User: One aspartate stands out on this target, a DUF2283 domain-containing protein from Methanococcoides. It sits on a strand at the binding site, with more acids close by. The target sequence is: MSGRKGNRESGEHDYDSLNDTFYTYINGRKYNSSLILGDIILDLNEDNELVGFEILDASKRFGISKHELLTPIELVYDISISNGKLIVSLKLTVMKRNHPLARSISVTGANDMNLSPSSSTFALA
The starting binder, a minibinder of 86 residues, is: MSEEIKKEKEKIKELALEFIKREAKIDEDPEILVFLVNNGKTWLLRIALKKKDKEKMKLFYQDLKEVFEKEGLNVIVRIRRDFNEN

In silico complex, binder last:
Amino acid sequence: MSGRKGNRESGEHDYDSLNDTFYTYINGRKYNSSLILGDIILDLNEDNELVGFEILDASKRFGISKHELLTPIELVYDISISNGKLIVSLKLTVMKRNHPLARSISVTGANDMNLSPSSSTFALA
Amino acid sequence: MSEEIKKEKEKIKELALEFIKREAKIDEDPEILVFLVNNGKTWLLRIALKKKDKEKMKLFYQDLKEVFEKEGLNVIVRIRRDFNEN
């Protein structure tokens, strides 16, 4: 699995602590449409490639304090398809008192937009 | 989607557009997206603006939320950068 650790994308984040919504996006990608999977929203370009995620109730869903969500460092996503079902997994890493803290969530739904499997890691500045 | 929900969605878009132009005094045409989330109990309003106007609009975040509250609408307001620019 050499070489996979060098494939990181550049991303940014916007955490709204008042609404507890966490938004990430990949620099340079053009929005076209959204897929809503409960409290997780996938933003996609016209090729159905990921543009970003919006996560509602983020502190509750990740089990990470609002304070810690102000200092995210990494998001790893995995989009997979099994028997026509879409499975989206997110691992968010934040910094807690000089230690990385990682938490994962996942959601399933219908693959109504015919997404292809994909995964990547993006650094959050 | 019911006719009442369609009317409510249109109302949210119109209130947001009027607020952006008249109260926030932002001249660009924003991208406005409205989704029904949380099992039909909450609206998510996204306003996409160029970087400088995004920062300007964020100063009016609470005022816009109050507009929706006075109308009895449960709306999460998200203001973000327009990434469809070349």
The aspartate I mean is the target's D16. What meets it in the starting design?

Expert: The binder's R78, on its third strand, forms salt bridges with the target's D14, D16 and E54, and Y61 on the second helix hydrogen-bonds to D16 and N19. Nearby, R46 pairs with D43 and E54. Beside this acidic patch is a greasy one: the binder's L33, F35 and V37, on its first strand, lie against the target's Y31, S34, I36 and L56. Structures and outcomes alike are computed here, not measured, so whether any of these designs really binds is unknown. Each round changes the best design so far, which I'll call the baseline.

User: Start with N74D. N74 is in a loop and has no steady contact with the target. I was wondering whether you might tell me if this mutation makes the design a weaker binder.

Expert: Not weaker, just equivalent, by prediction. The baseline stays as it was. D74 has no steady contact either, so the added negative charge probably sits too far from the target to matter.

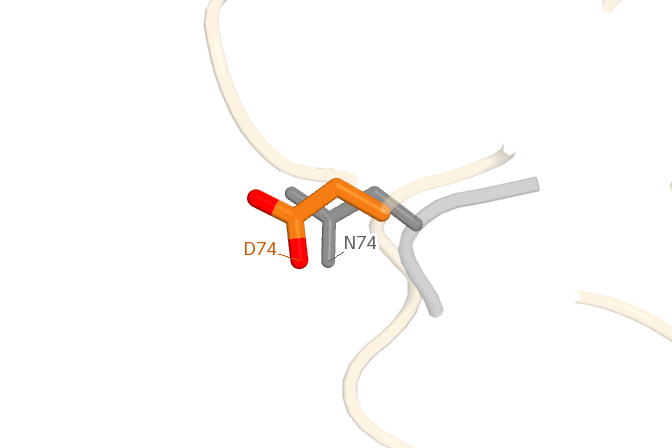
N74D, with the old side chain in gray and the new one in orange; target residues are blue in these views, but none is close enough to be drawn here. Dashes in these pictures mark polar contacts in a single prediction; a bond that most other predictions lack is treated as absent in the text.

User: Next is N38D, in the loop after the first strand. N38 only grazes the target's D39. How would you describe the impact on binding?

Expert: Negligible, most likely, so N38 is kept. D38 brings a negative charge close to D39, which is also negative, and that should be mildly unfavorable. Y61 now rests against the target's N19, which may offset it, though the contacts can't prove that.

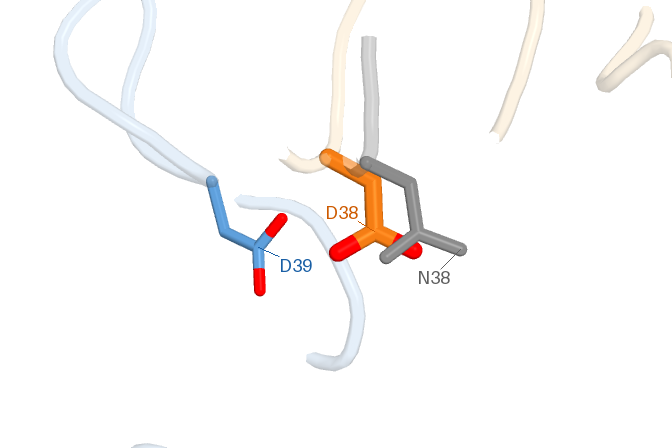
N38D beside the target's D39.

User: L33V shortens a side chain on the first strand, where L33 lies against the target's Y31. What does it do to the binder's affinity for the target?

Expert: Nothing meaningful; predicted affinity holds steady, and L33 remains in the baseline. The smaller V33 hardly reaches Y31, and R78 loses its salt bridge with D16. In exchange, F35 reaches I41 and the binder's L44 reaches L56. Those greasy contacts may make up for what is lost.

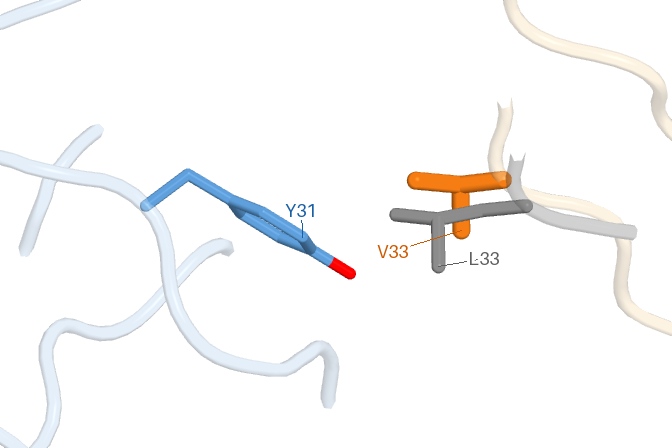
L33V at the target's Y31.

User: Now a pair on the first helix, I12L with L15I. Neither old residue has a steady contact with the target. Would the double mutant outcompete the baseline?

Expert: Plausibly not; the two look evenly matched in the predictions, and the baseline is unchanged. L12 and L15 traded places with isoleucine in effect, giving L12 and I15, and neither touches the target steadily. Swapping greasy residues of equal size away from the interface would be expected to change little.

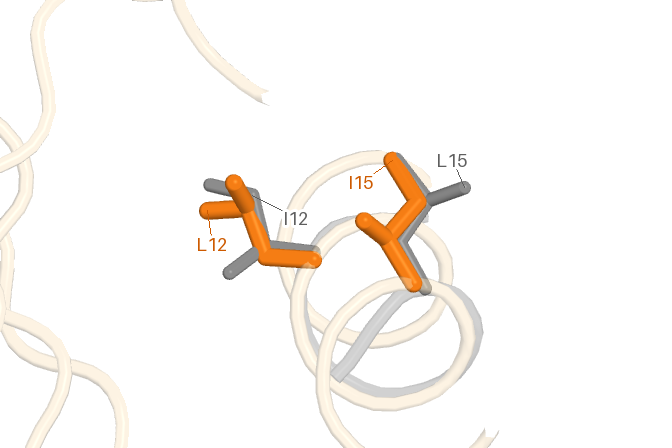
I12L and L15I on the first helix, with no target residue close enough to be drawn.

User: F83D replaces an aromatic residue near the binder's C-terminal end with an acid. F83 sits in a loop and lies against the target's Y25. Would you tell me whether the variant binds more tightly or more loosely than the baseline?

Expert: More tightly, according to the prediction, so D83 joins the baseline. Yet D83 has no steady contact with the target, and the Y25 contact is gone. Elsewhere, L44 now lies against I41. The contacts don't really explain the gain; they suggest only that an aromatic side chain on Y25 isn't essential.

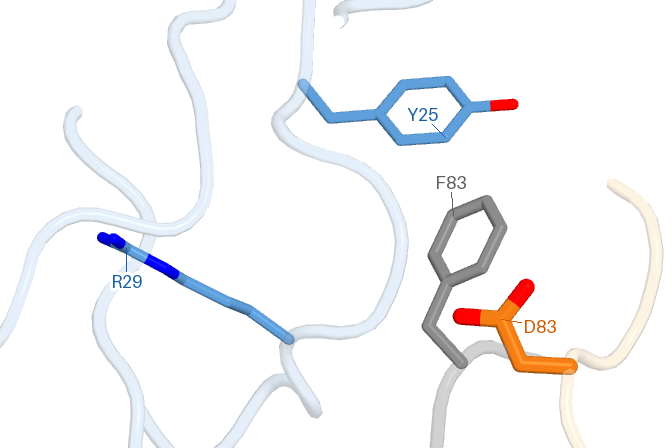
F83D, drawn with the target's Y25 and R29.

User: N84I is right next door in the same loop. N84 just brushes the target's K30. Label the variant as gain, loss or neutral with respect to binding.

Expert: Neutral, by prediction, and N84 stays. I84 does find a new greasy contact, against the target's Y25. That it brings no predicted benefit fits the previous round: covering Y25 seems to count for little.

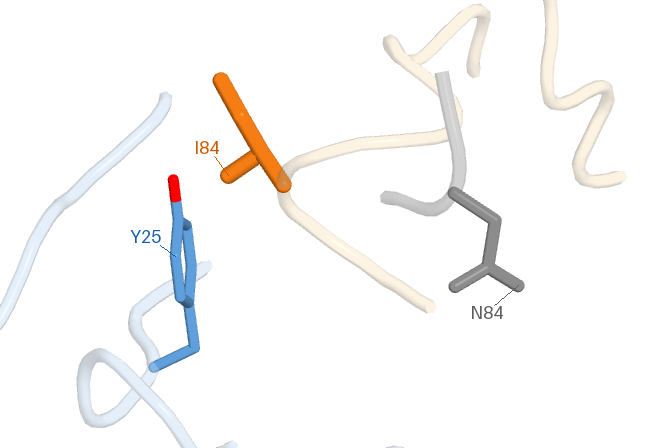
N84I near the target's Y25, with the old binder laid onto the new pose.

User: The next round makes two mutations, L36K on the first strand and L44V on the second. L36 has only a slight contact with the target's I36, while L44 lies against I41. I was wondering whether you might tell me if the pair makes a weaker binder.

Expert: Yes, a weaker binder is predicted, and neither mutation is kept. K36 still only skims I36, and V44 has just a loose touch on I41 and L56. The shorter V44 probably fills the greasy patch less well, and a charged lysine beside I36 is unlikely to help. Since the two came together, the loss can't be assigned to either.

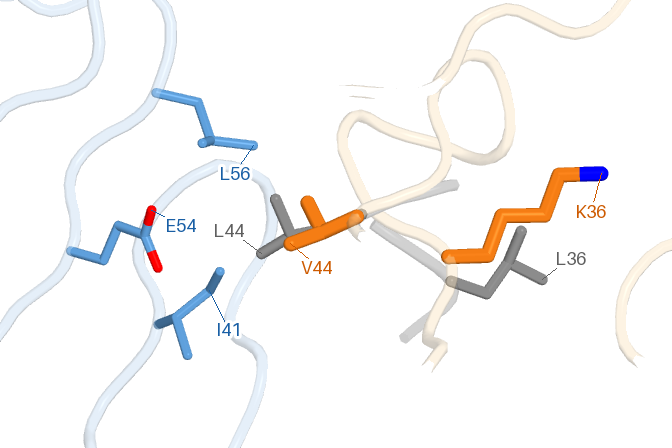
L36K and L44V, drawn with the target's I41, E54 and L56.

User: A48F puts a large aromatic on the second strand, where A48 has no steady contact with the target. How would you describe its impact on binding?

Expert: Negligible, most likely, so A48 remains. Despite its size, F48 makes no steady contact either. R80 picks up a salt bridge with the target's E54, but the prediction shows no net benefit from it. Bulk that doesn't reach the target would be expected to add little.

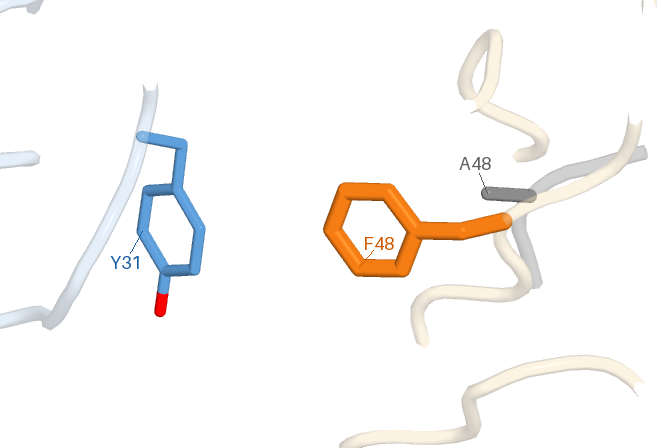
A48F, with the target's Y31 the nearest residue drawn.

User: R46Y goes to the middle of the acidic patch. R46, on the second strand, holds salt bridges with the target's D43 and E54. What does tyrosine do to the affinity?

Expert: Lowers it, by prediction, and R46 is kept. Y46 lies against Y31 and hydrogen-bonds to D43, but the pairing with E54 is gone. The binder also shifts, costing F35 its contact with S34, and Y61 and I76 theirs with N19. The likeliest reason is charge: neutral tyrosine can't balance two acids as arginine does.

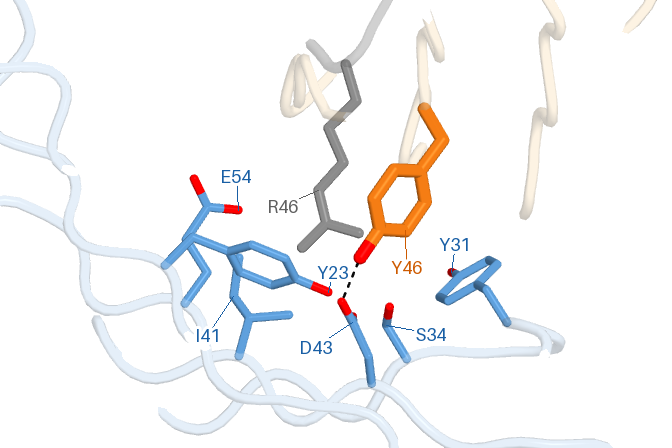
R46Y among the target's Y23, Y31, S34, I41, D43 and E54.

User: N38D comes up again, this time with D83 in the baseline. N38 now pairs with the target's G38, backbone to backbone. Would the variant outcompete the baseline?

Expert: No, plausibly it would lose, so N38 stays. The backbone pairing with G38 is no longer seen, and D38 again sits close to the target's D39. Repulsion between like charges is a fair inference for the loss. Why the same mutation looked neutral on the earlier baseline isn't settled by the contacts, but in neither setting did it help.

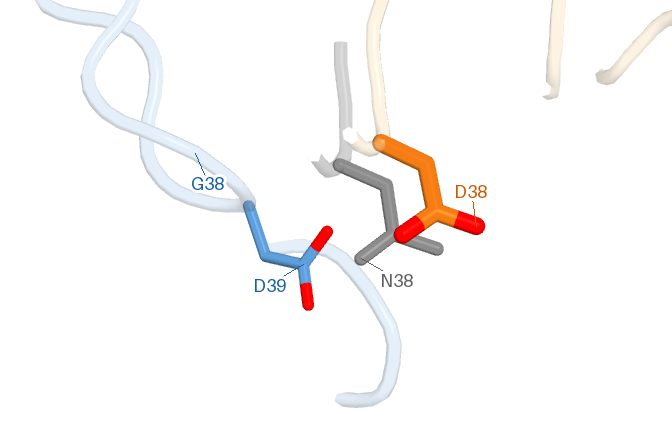
N38D on the newer baseline, with the target's G38 and D39.

User: V37I adds a single carbon on the first strand. V37 lies against the target's I36, I41 and L56. Does the variant bind more tightly or more loosely than the baseline?

Expert: More loosely, and by a wide margin in the prediction; V37 is retained. I37 keeps its contact with L56 but loses I36 and I41, and L44 loses I41 as well. L44 and R80 gain contacts with E54 and Y25, evidently without making up the difference. The likely reason is size: this spot seems to have no room for a bulkier side chain.

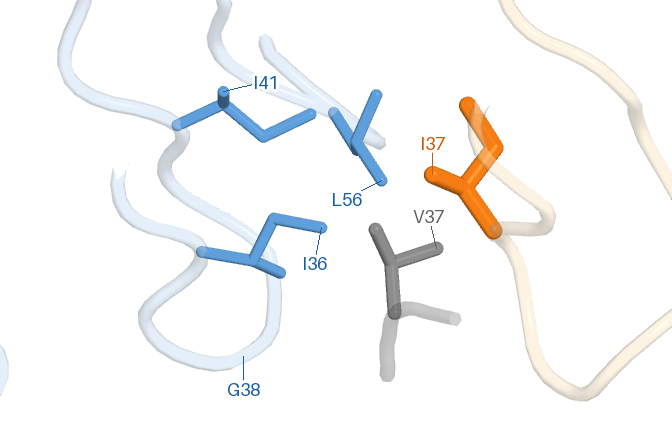
V37I against the target's I36, G38, I41 and L56.

User: V37H tests the same position, and so the same three contacts, with a polar ring. Gain, loss or neutral?

Expert: Loss, by prediction, and V37 stays again. H37 hydrogen-bonds to the backbone of the target's G38 and still rests against L56, but I36 and I41 are lost once more. The binder shifts, bringing E31 into a salt bridge with K30 and R78 onto T21 and Y23, while Y61 gives up its hydrogen bond to N19. As with isoleucine, a larger side chain appears to fit the greasy pocket poorly, and histidine is more polar too.

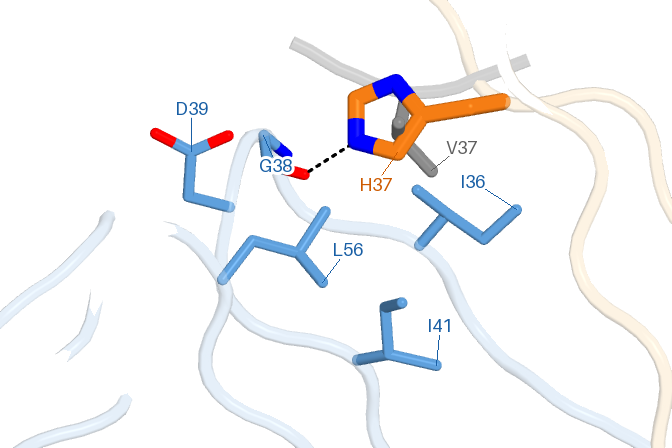
V37H, drawn with the target's I36, G38, D39, I41 and L56.

User: Two mutations together now: N38Q in the loop and Y61R on the second helix. N38 has its backbone pairing with the target's G38, and Y61 hydrogen-bonds to N19 and lies against it. I was wondering whether you might tell me if this makes a weaker binder.

Expert: Not weaker; stronger, in the prediction, so Q38 and R61 both enter the baseline. Q38 keeps the pairing with G38, adds hydrogen bonds to D39 and D57, and lies against L56. R61 gives up N19 for a salt bridge with D16. I76 also reaches L56. A longer neutral side chain near D39 and a positive one at D16 both suit an acidic surface, but this round can't say how much each contributes.

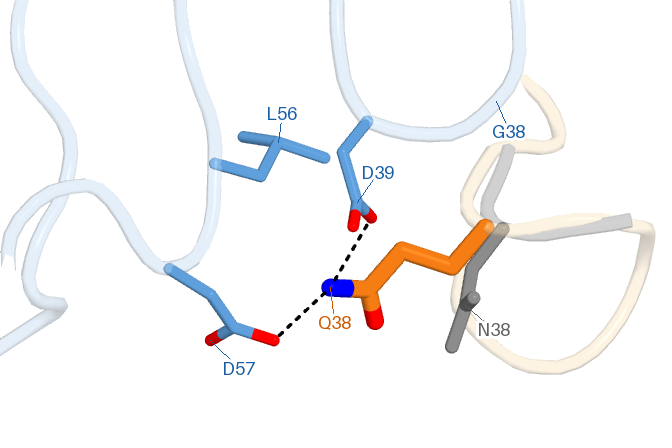
N38Q, from the N38Q and Y61R round, with the target's G38, D39, D57 and L56.

User: Then Q38A with K65E. Q38 has the contacts you just described, and K65, on the second helix, only skims the target's N19. How would you describe the impact on binding?

Expert: Strongly negative, most likely; Q38 and K65 are kept. A38 is left with a faint touch on I36. E65 hydrogen-bonds to N19 but puts a negative charge near D16. The pose shifts, and I76 loses L56. Losing glutamine's polar contacts and adding an acid beside an acid could each hurt, but the pair was never separated.

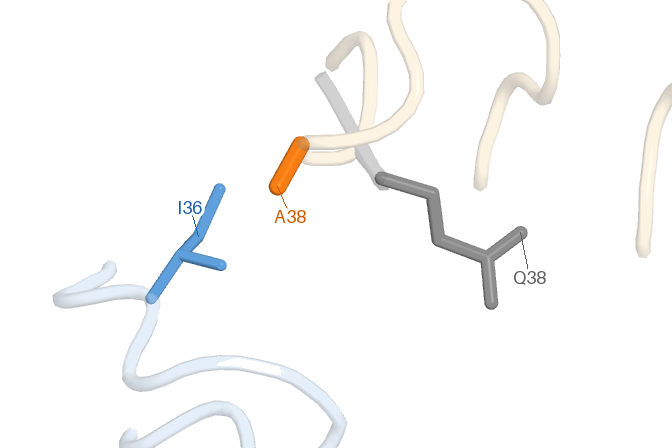
Q38A, from the Q38A and K65E round, near the target's I36, with the old binder laid onto the new pose.

User: V77I is on the third strand, where V77's backbone hydrogen-bonds to the target's N19. What does it do to the affinity?

Expert: Lowers it, by prediction, so V77 remains. The backbone bond to N19 survives. R78 loses its salt bridge with D16, though it now rests against Y23 and E54. That lost bridge is a tempting explanation, but L33V lost it too with no predicted penalty, so the contacts leave the cause open.

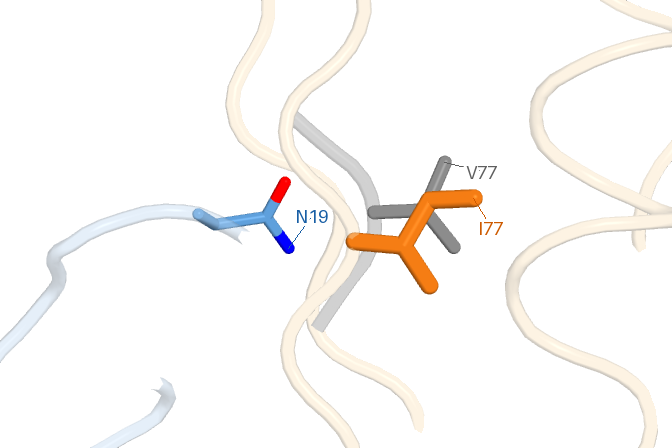
V77I beside the target's N19.

User: R80Y, on the same strand, removes an arginine that only lightly touches the target's Y23 and D43. Would the variant outcompete the baseline?

Expert: Plausibly not; they look evenly matched in the prediction, and R80 stays. Y80 makes no steady contact, and I76 loses L56. Since R80 was hardly engaged in this baseline, there was probably little charge pairing to lose.

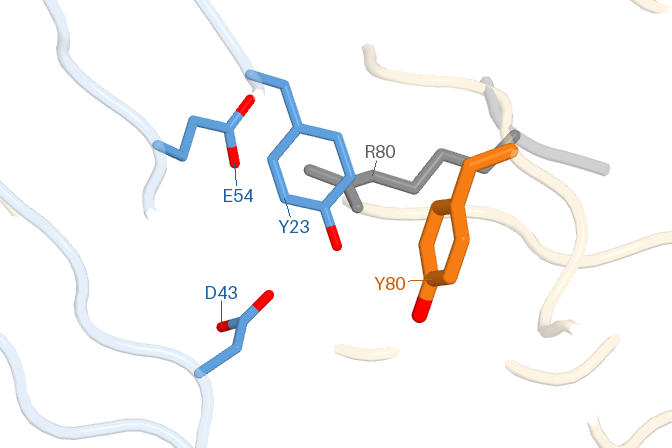
R80Y, with the target's Y23, D43 and E54.

User: R78M brings us back to D16. R78 forms salt bridges with the target's D14, D16 and E54, and also hydrogen-bonds to T21 and lies against it. Does the variant bind more tightly or more loosely?

Expert: More loosely, by prediction, and R78 is kept. M78 still lies against T21 and E54, but every salt bridge is gone. Q38's backbone pairing with G38 and I76's contact with L56 disappear too. The simplest inference is that methionine can fill the space but can't answer the acids' charge.

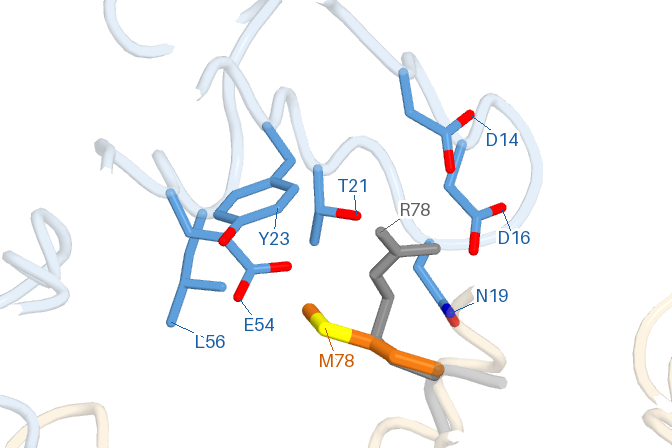
R78M, drawn with the target's D14, D16, N19, T21, Y23, E54 and L56.

User: D82L changes a loop residue just past the third strand, and D82 has no steady contact with the target. Gain, loss or neutral?

Expert: Gain, by prediction, and L82 enters the baseline. L82 doesn't touch the target steadily either. What changes is R80, which now forms a salt bridge with D43. Removing a negative charge close to R80 may free it to pair with the target, but that is a tentative reading.

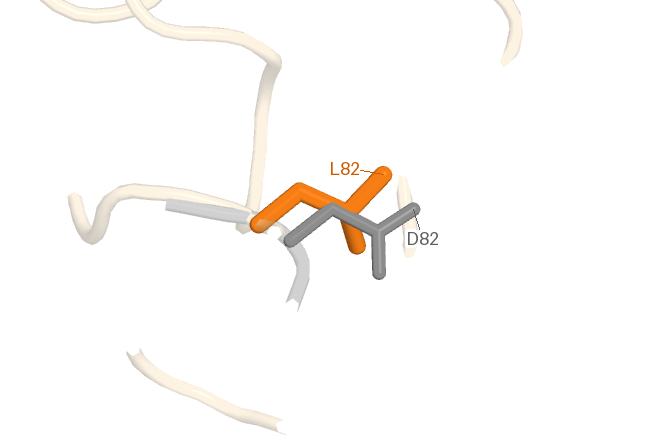
D82L, with no target residue close enough to be drawn.

User: Which design do the predictions favor overall?

Expert: This latest baseline, which carries F83D, N38Q, Y61R and D82L. It is predicted to be far better than the starting design, with a confidently modelled interface. Its sequence is: MSEEIKKEKEKIKELALEFIKREAKIDEDPEILVFLVQNGKTWLLRIALKKKDKEKMKLFRQDLKEVFEKEGLNVIVRIRRLDNEN

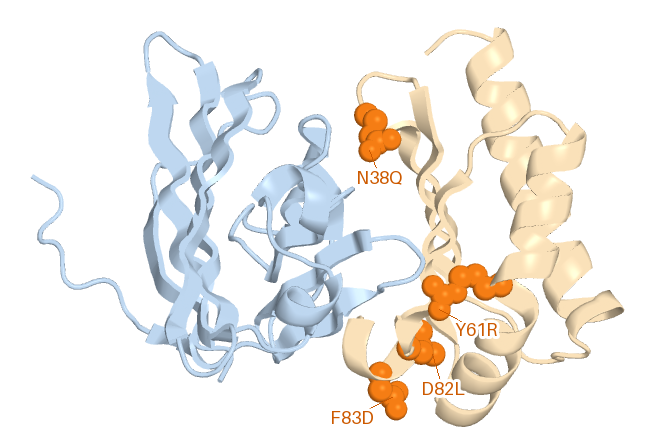
The whole final complex, target in pale blue and binder in pale orange, with the side chains that differ from the start shown as orange spheres.

User: So what does this target want from a binder?

Expert: Positive charge for its acids, first of all. The predictions favor arginine at 78, facing D14, D16 and E54, and at 46, facing D43 and E54; the uncharged replacements tried there both did worse. Arginine at 61 also pairs with D16, though it was tested only alongside N38Q. R80 joins D43 and E54 in the final model, but tyrosine was tolerated there when R80 was hardly engaged.

Next, a snug greasy patch. Position 37 favors valine, since both larger side chains lost I36 and I41. Leucine at 44 reaches I41, and its replacement by valine did worse, though only together with L36K. At 33, leucine and valine look equivalent. F35 and I76 also line this patch but were never changed. Valine is favored at 77 too, for reasons the contacts leave unclear.

At 38, the predictions favor a neutral, polar side chain long enough to reach D39 and D57. Glutamine fits, with the caution that it was both gained and lost alongside another mutation.

What to avoid is negative charge close to the target's acids. Aspartate at 38 never helped, and glutamate at 65 appeared in a much worse pair. This isn't a ban on acids everywhere: D83, clear of any steady contact, came with a predicted gain. Nor does covering Y25 seem worth pursuing, and mutations at 12, 15, 48 and 74, away from the contacts, changed little.